User: How does an antibody hold a surface where greasy helical patches sit among charges of both signs? That is the problem posed by this site on an ArsR/SmtB family transcription factor from Lactobacillales.

The target: MDAITVDVKLYPTEEAIDRGIALFHVLNNKIRLKILLLLTIRKRTVKELENEIAESQSAVSHQLAILKEMKFVCSKKIGRNQLYSIYDKHIESIIDLAIAHGKENCEK

The starting antibody Fv: VH: QVQLQQSGPELVKPGASVKISCKASGYTSTRLYVSWVKQRPGEGPEWIGRIDPEDGDTSSTGKFKDKATLTADKSSNTAYIHLSSLTSEDSAVYFCARPAELIDGFYWGQGTTLTVSS VL: DIQMTQSPASLSASVGEAVTITCRLSENARYAIAWYQQKQGKSPQLLVYRRNWLEEGVPSRFSGSGSGTQFSLKINSLQPEDFGTYYCQHESDPGYTFGGGTKLEIK

Here is the predicted structure of the unmutated complex.
């Protein structure tokens, strides 16, 4: 592989653009973003997420259902509890960058 | 910003029990976990356990299961650690701590020095 | 049961020098690393969380890095107020583990 062969096409397909837009819609929610941020650290139960976000069980469960449907998180049964984790490294990286950008000061 | 104020230093005899308090101010939510941490002189901190002030649910390491009992009074926004059957090994500074916003760090109370001496 | 080994145990350096403190874990950590400064007789103060995010008000001469089982805190251009003891912390299911500490003395 030489360095100059990779600069040909940078314009994504319409399907890729649509998927990117859908990603931002999912992330455009404080509860969902907080859930994702906590799950990039380690797996957590619903009870842990409720406490750490300070939201009701129904609010957290509702957002987890959306995140699971959209393949942002996955879950596994451990006894009576559902243990949630981040779906893949792409989601993890996007959340890291979004928060890192939000913490930056352009002039400083 | 949450400020955590702990009760004052304790000097007790072996075999006794002690109860240390941790009052949160500037933030009155009852939903966030309160953790307790032990630090002996010259050593690193050691996590004891945590309590959910809303329902009193606790978890702790096996090492402290029979030594420490965590409680909370959500009406006064105060958490407690009860330490029993004290020995010289229990002499340490005990901290309460709450999670930093969103993630994996702590903000700490000022600490409570416990001295177990004959 | 995660083991954390922090090195060095103690360190002396001059004002203006750079130092690096290292934490090794017995298993992979991703972002669950925090760093604290503790002055004698005081509670730990958060410097870095999520491996490499600086806490509000912490000078930019502090930086965190690492991946897998090895993580580091770097202090560039040491200042007199940087002496004290430094601890790493790992968050795991749902407990916490701390390093043994690094005592930093300024020459």

Advisor: It has to cover the nonpolar side chains while finding partners for the charges it buries. All structures and binding effects here are computed, not measured. Numbering runs sequentially along each chain, and the baseline is the best design so far.

User: Does heavy-chain Y33N/L102F bind more tightly than the starting baseline?

Advisor: No, predicted binding is weaker. Heavy-chain Tyr33, in CDR-H1, rests on target Asn51 and makes a backbone hydrogen bond to it, while Leu102, in CDR-H3, lies against target Lys34 and Leu37. Asparagine offers less surface and phenylalanine needs more room, but the variant has no reliable placement, so neither explanation can be checked.

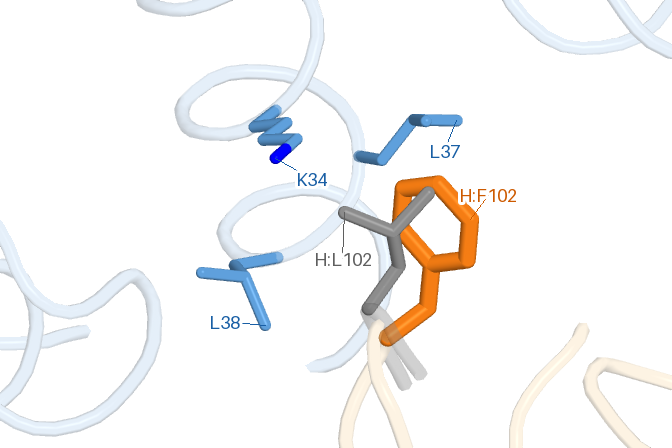
Heavy-chain L102F beside target Lys34, Leu37 and Leu38, with the old side chain gray, the new one orange and target residues blue. These views use one predicted model apiece and draw its polar contacts as dashes; the text counts only contacts that most of the models share.

User: Is binding diminished by light-chain W53Y/L54W?

Advisor: Yes, it is predicted to be diminished. In CDR-L2, Trp53 covers target Ile99 and Lys103, whereas Leu54 only grazes Lys103. The variant's position is uncertain; a smaller ring may cover that helix less well, or the new tryptophan may crowd the loop.

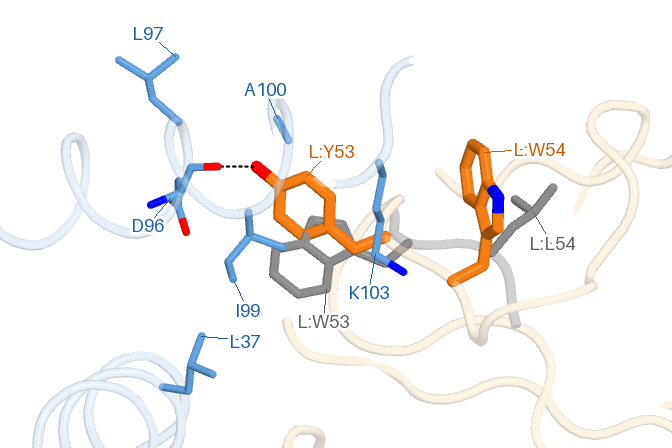
Light-chain W53Y/L54W near target Leu37, Ile99 and Lys103.

User: Is light-chain R30N/W53V an improvement or a regression?

Advisor: A predicted regression, with no dependable pose. Light-chain Arg30, in CDR-L1, forms a salt bridge with target Glu92, which neutral asparagine cannot do. Valine also offers far less surface than Trp53. Either loss could matter.

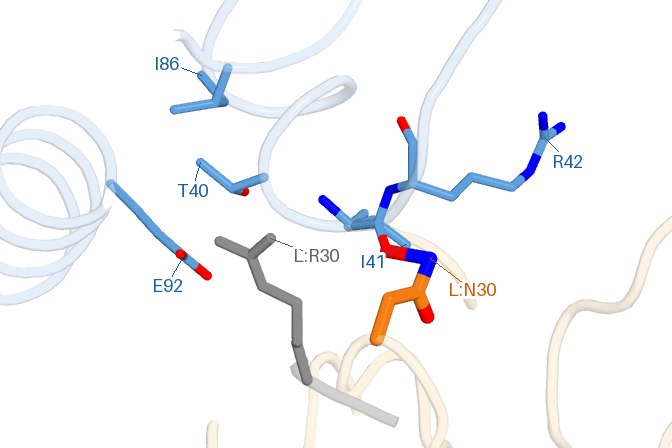
Light-chain R30N near target Thr40, Arg42 and Glu92.

User: Does heavy-chain R31N/L32F bind less or more strongly?

Advisor: Less strongly, by prediction. In CDR-H1, Arg31 pairs with target Glu50 and hydrogen-bonds to the backbone of target Glu55, while Leu32 leans on target Glu52. Asparagine lacks arginine's reach and charge, and phenylalanine adds bulk. Both are only possible causes, since the complex is not modelled with confidence.

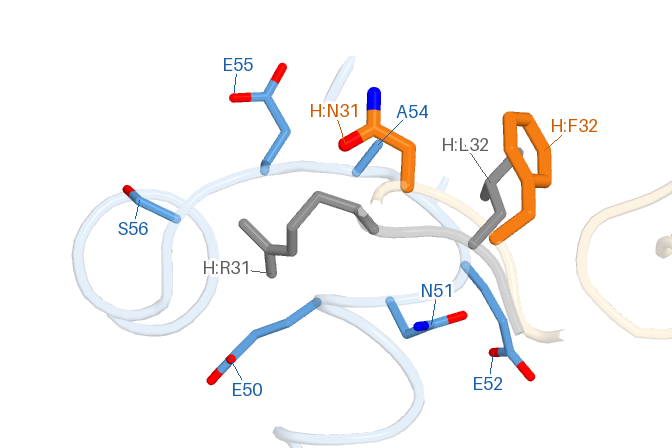
Heavy-chain R31N/L32F, laid onto the earlier pose, near target Glu50, Glu52 and Glu55.

User: Does light-chain R30I/P94G outperform the baseline?

Advisor: No, it is predicted to underperform, and its docking is unclear. Isoleucine cannot pair with target Glu92 as Arg30 does. Light-chain Pro94, in CDR-L3, only brushes target Arg42 and Glu48, but glycine could loosen a loop that proline stiffens.

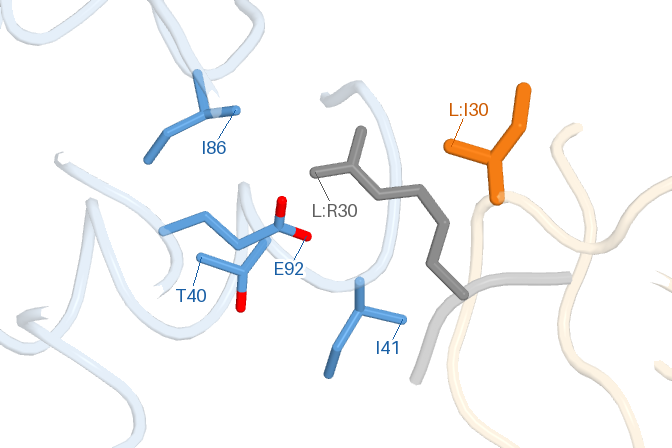
Light-chain R30I, laid onto the earlier pose, near target Thr40, Ile86 and Glu92.

User: Does heavy-chain Y33R with light-chain R30K bind more tightly?

Advisor: No, computed binding is weaker. Lysine keeps the positive charge facing target Glu92, though with less reach. Arginine replaces the ring on target Asn51 with a positive charge near target Lys47. Without a trustworthy pose, the effects cannot be separated.

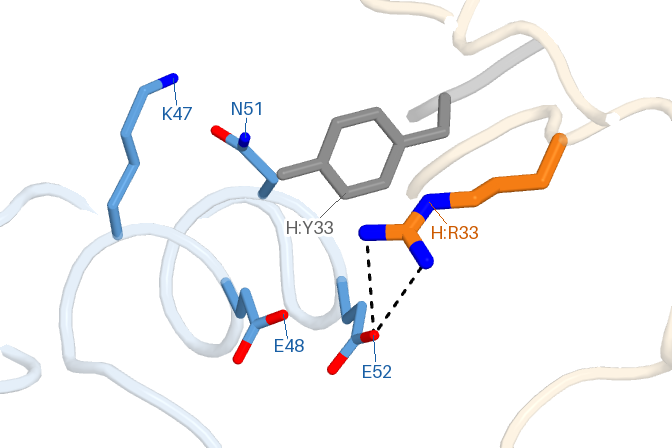
Heavy-chain Y33R near target Lys47, Glu48, Asn51 and Glu52.

User: Is binding diminished by heavy-chain Y33F with light-chain Y49G?

Advisor: Yes, in the prediction, which finds no settled arrangement. Phenylalanine keeps the ring that meets target Asn51 and drops only the hydroxyl. Glycine removes the whole side chain of light-chain Tyr49, a framework residue hydrogen-bonded to target Lys103. That is the more drastic mutation, but it is not tested alone.

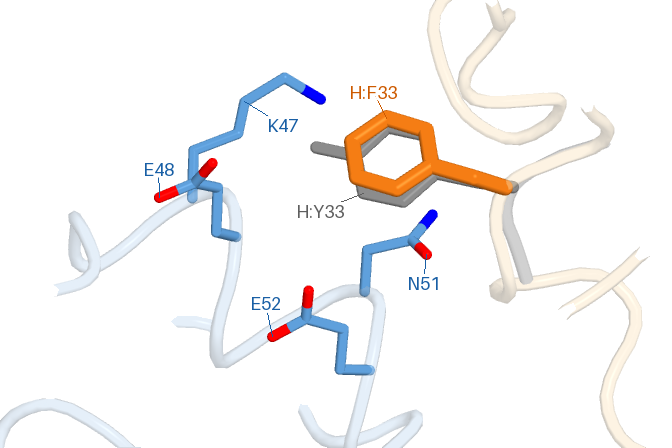
Heavy-chain Y33F, laid onto the earlier pose, near target Lys47, Asn51 and Glu52.

User: Is heavy-chain D57L with light-chain R30E an improvement or a regression?

Advisor: A predicted regression. Heavy-chain Asp57, in CDR-H2, sits against target Lys47, and leucine removes its complementary charge. Glutamate at light-chain 30 would confront target Glu92 with a like charge. No convincing pose emerges, but both mutations plausibly spoil the charge match.

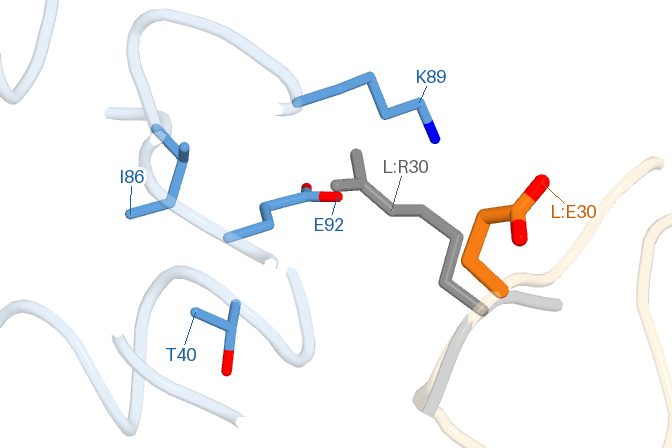
Light-chain R30E near target Thr40, Lys89 and Glu92.

User: Does heavy-chain D55Y with light-chain L54D bind less or more strongly?

Advisor: Less strongly, as modelled, and the placement is unreliable. Heavy-chain Asp55, in CDR-H2, forms a salt bridge with target Lys47 that tyrosine cannot keep. Light-chain Leu54 hardly reaches the target, so any harm from aspartate there may come through the loop's shape.

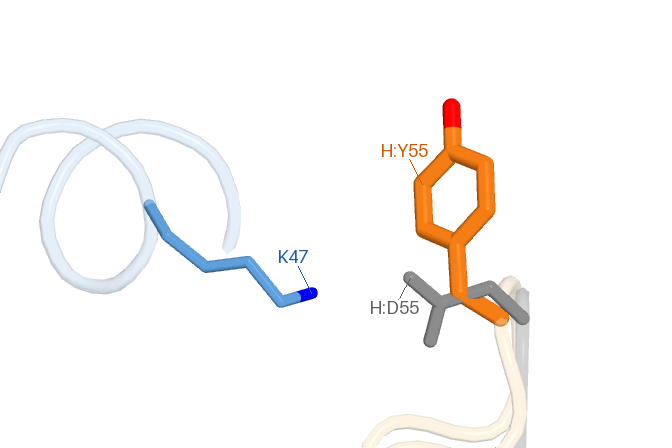
Heavy-chain D55Y, laid onto the earlier pose, near target Lys47.

User: Does heavy-chain D52W with light-chain A32V outperform the baseline?

Advisor: No, it is expected to underperform. Heavy-chain Asp52, also in CDR-H2, pairs with target Lys47, and light-chain Ala32, in CDR-L1, just skims target Ile41. Both replacements are larger and might crowd the interface, though the pose is too uncertain to tell.

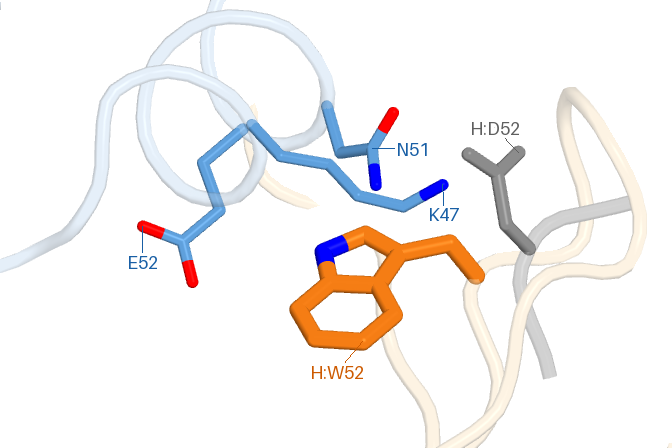
Heavy-chain D52W near target Lys47, Asn51 and Glu52.

User: Does heavy-chain L32Q/D52Y bind more tightly?

Advisor: Yes, it is predicted to bind more tightly, and it becomes the baseline. Tyr52 gives up the salt bridge to target Lys47 and lies against target Asn51. Gln32 makes no lasting contact, where leucine touched target Glu52. Heavy-chain Arg31 and Tyr33 lose their backbone hydrogen bonds to Asn51, while Tyr33 gains a different hydrogen bond to it. So the charge at position 52 is dispensable in this combination, and tyrosine may fit where tryptophan is too large, although their partner mutations differ.

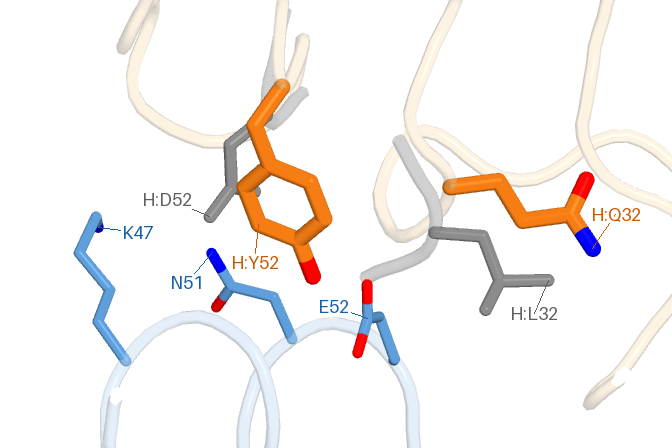
Heavy-chain L32Q/D52Y near target Lys47, Asn51 and Glu52.

User: Is binding diminished by heavy-chain D57Q with light-chain R50N?

Advisor: Yes, predicted binding falls sharply, leaving no credible pose. Light-chain Arg50, in CDR-L2, lies on target Leu37, hydrogen-bonds to Thr40 and pairs with Asp96. Short, neutral asparagine is unlikely to do all that. Glutamine also removes the heavy-chain charge beside target Lys47, which may add to the loss.

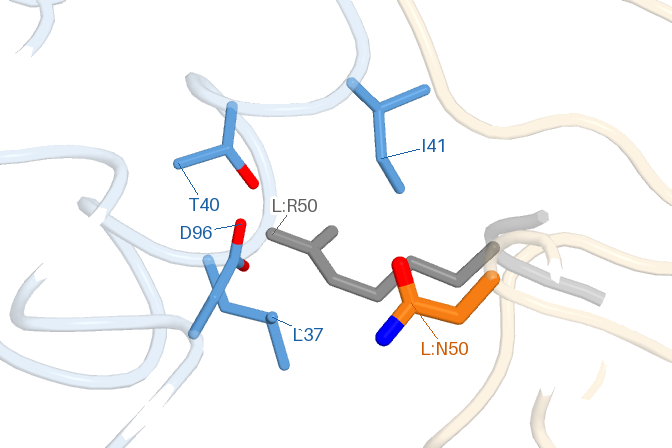
Light-chain R50N, laid onto the earlier pose, near target Leu37, Thr40 and Asp96.

User: Is heavy-chain Y33M with light-chain Y31K an improvement or a regression?

Advisor: A predicted improvement, and both mutations carry forward. In CDR-L1, Tyr31 hydrogen-bonds to target Asp96; Lys31 instead forms salt bridges with both Glu92 and Asp96, and its backbone bonds to that of target Ile41. Neighbouring Arg30 loses its own bridge to Glu92. On the heavy chain, Met33 gives up tyrosine's contacts with target Asn51 and Glu52, Arg31 gains contacts with target Asn51 and Ile53, and Arg50 parts from both attractive Glu48 and repulsive Arg42. Lysine's fit to the acidic patch is an appealing explanation, but it is not isolated. Tyr33 is evidently replaceable in this background.

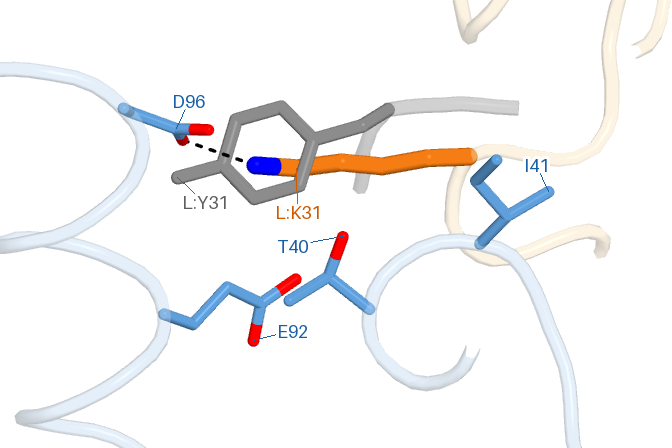
Light-chain Y31K near target Ile41, Glu92 and Asp96.

User: Does heavy-chain E101R with light-chain R30Y bind less or more strongly?

Advisor: Much less strongly, by prediction. Heavy-chain Glu101, in CDR-H3, pairs with target Lys34, nestles against Ile53 and Ala54, and hydrogen-bonds to the Ala54 backbone. Arginine holds none of these, plausibly because Lys34 repels it. Light-chain Tyr30 trades a hydrogen bond to the backbone of target Leu39 for contact with Arg42, and heavy-chain Arg31 slips from target Glu50 and Asn51.

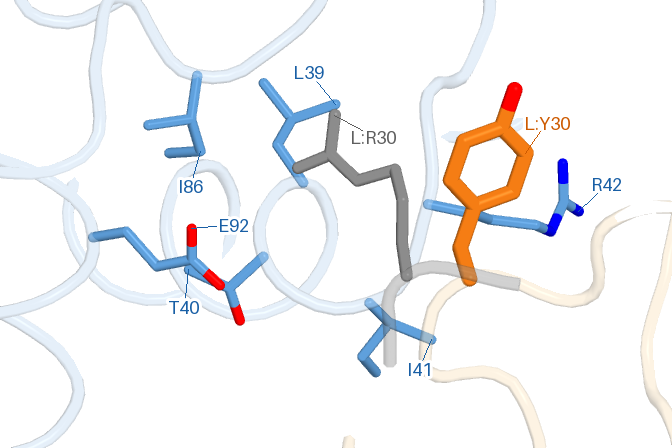
Light-chain R30Y near target Leu39, Arg42 and Glu92.

User: Does heavy-chain Q32L/L102F outperform the baseline?

Advisor: No, it is predicted to underperform by a wide margin. In the current baseline, Gln32 touches target Glu52 and hydrogen-bonds to its backbone; the restored leucine does neither. Phe102 keeps target Lys34 and Leu37 but misses Leu38, which leucine reaches, suggesting that a flat ring sits less well there. Heavy-chain Arg31 also loses its bonds to the backbone of target Ile53 and Glu55, and new contacts elsewhere do not compensate.

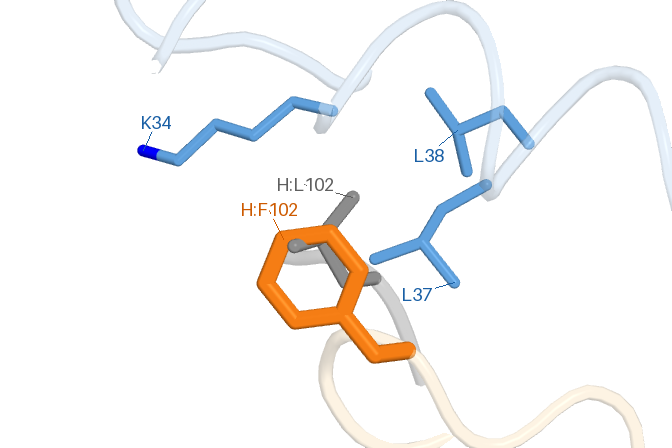
Heavy-chain L102F near target Lys34, Leu37 and Leu38.

User: Does heavy-chain T28I/L102N bind more tightly?

Advisor: No, predicted binding is far weaker, with no well-defined pose. Thr28, in CDR-H1, has only a glancing contact with target Ala54. Leu102 is the likelier cause: asparagine is similar in size but puts a polar amide against target Leu37 and Leu38.

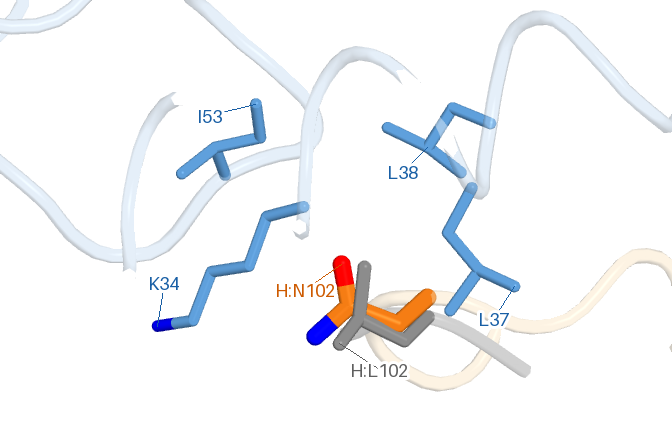
Heavy-chain L102N, laid onto the earlier pose, near target Lys34, Leu37 and Leu38.

User: Is binding diminished by light-chain E91D/D93P?

Advisor: No, it is predicted to be enhanced, and both mutations are kept. In CDR-L3, the shorter Asp91 retains the salt bridge to target Arg42 but gives up the one to Arg44. Pro93 rests against Arg42, where aspartate had no stable contact. Heavy-chain Gln32 and Tyr52 lose hydrogen bonds to target Glu52, so the contacts alone do not explain the gain. Proline may help by stiffening the loop around Arg42.

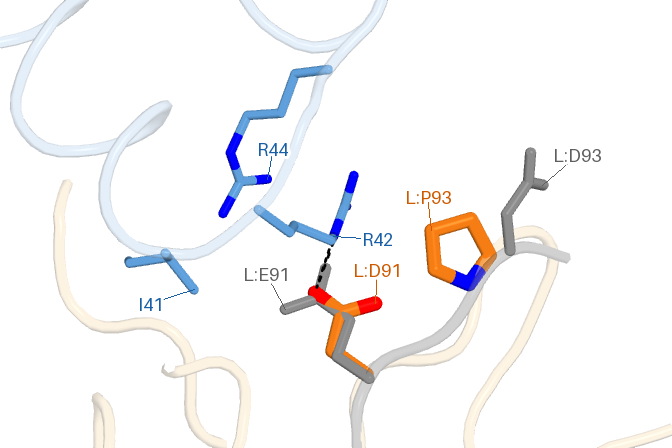
Light-chain E91D/D93P near target Ile41, Arg42 and Arg44.

User: Which design is best overall?

Advisor: The one carrying heavy-chain L32Q/Y33M/D52Y and light-chain Y31K/E91D/D93P. It is predicted to bind far better than the start, with a confidently modelled interface.

Its sequence: VH: QVQLQQSGPELVKPGASVKISCKASGYTSTRQMVSWVKQRPGEGPEWIGRIYPEDGDTSSTGKFKDKATLTADKSSNTAYIHLSSLTSEDSAVYFCARPAELIDGFYWGQGTTLTVSS VL: DIQMTQSPASLSASVGEAVTITCRLSENARKAIAWYQQKQGKSPQLLVYRRNWLEEGVPSRFSGSGSGTQFSLKINSLQPEDFGTYYCQHDSPPGYTFGGGTKLEIK

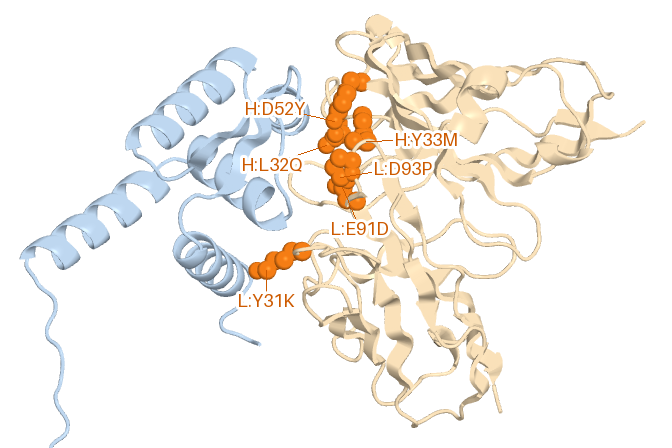
The whole final complex, with the target pale blue, the binder pale orange and side chains that differ from the start as orange spheres.

User: What does this target want from a binder?

Advisor: The predictions favor charges matched patch by patch around a nonpolar centre, though paired mutations leave each residue's share uncertain.

Target Glu92 and Asp96 suit long, positive side chains at light-chain 30, 31 and 50. Target Lys34 suits heavy-chain Glu101, and Lys47 suits heavy-chain Asp55 and Asp57. Target Arg42 takes light-chain Asp91 with Pro93 alongside, and Lys103 takes a hydrogen bond from light-chain Tyr49.

On the nonpolar surface, the predictions favor heavy-chain Leu102 against target Leu37 and Leu38, and the broad ring of light-chain Trp53 over Leu37 and Ile99. Around target Asn51 and Glu52, they favor heavy-chain Tyr52 and Gln32, with heavy-chain Arg31 bonding to the nearby target backbone.

They argue against reversing the charge at heavy-chain 101, replacing the arginines at heavy-chain 31 or light-chain 30 and 50, shrinking light-chain Trp53, and putting an aromatic or polar side chain at heavy-chain 102. Not every salt bridge needs saving, however: each improving step gives one up.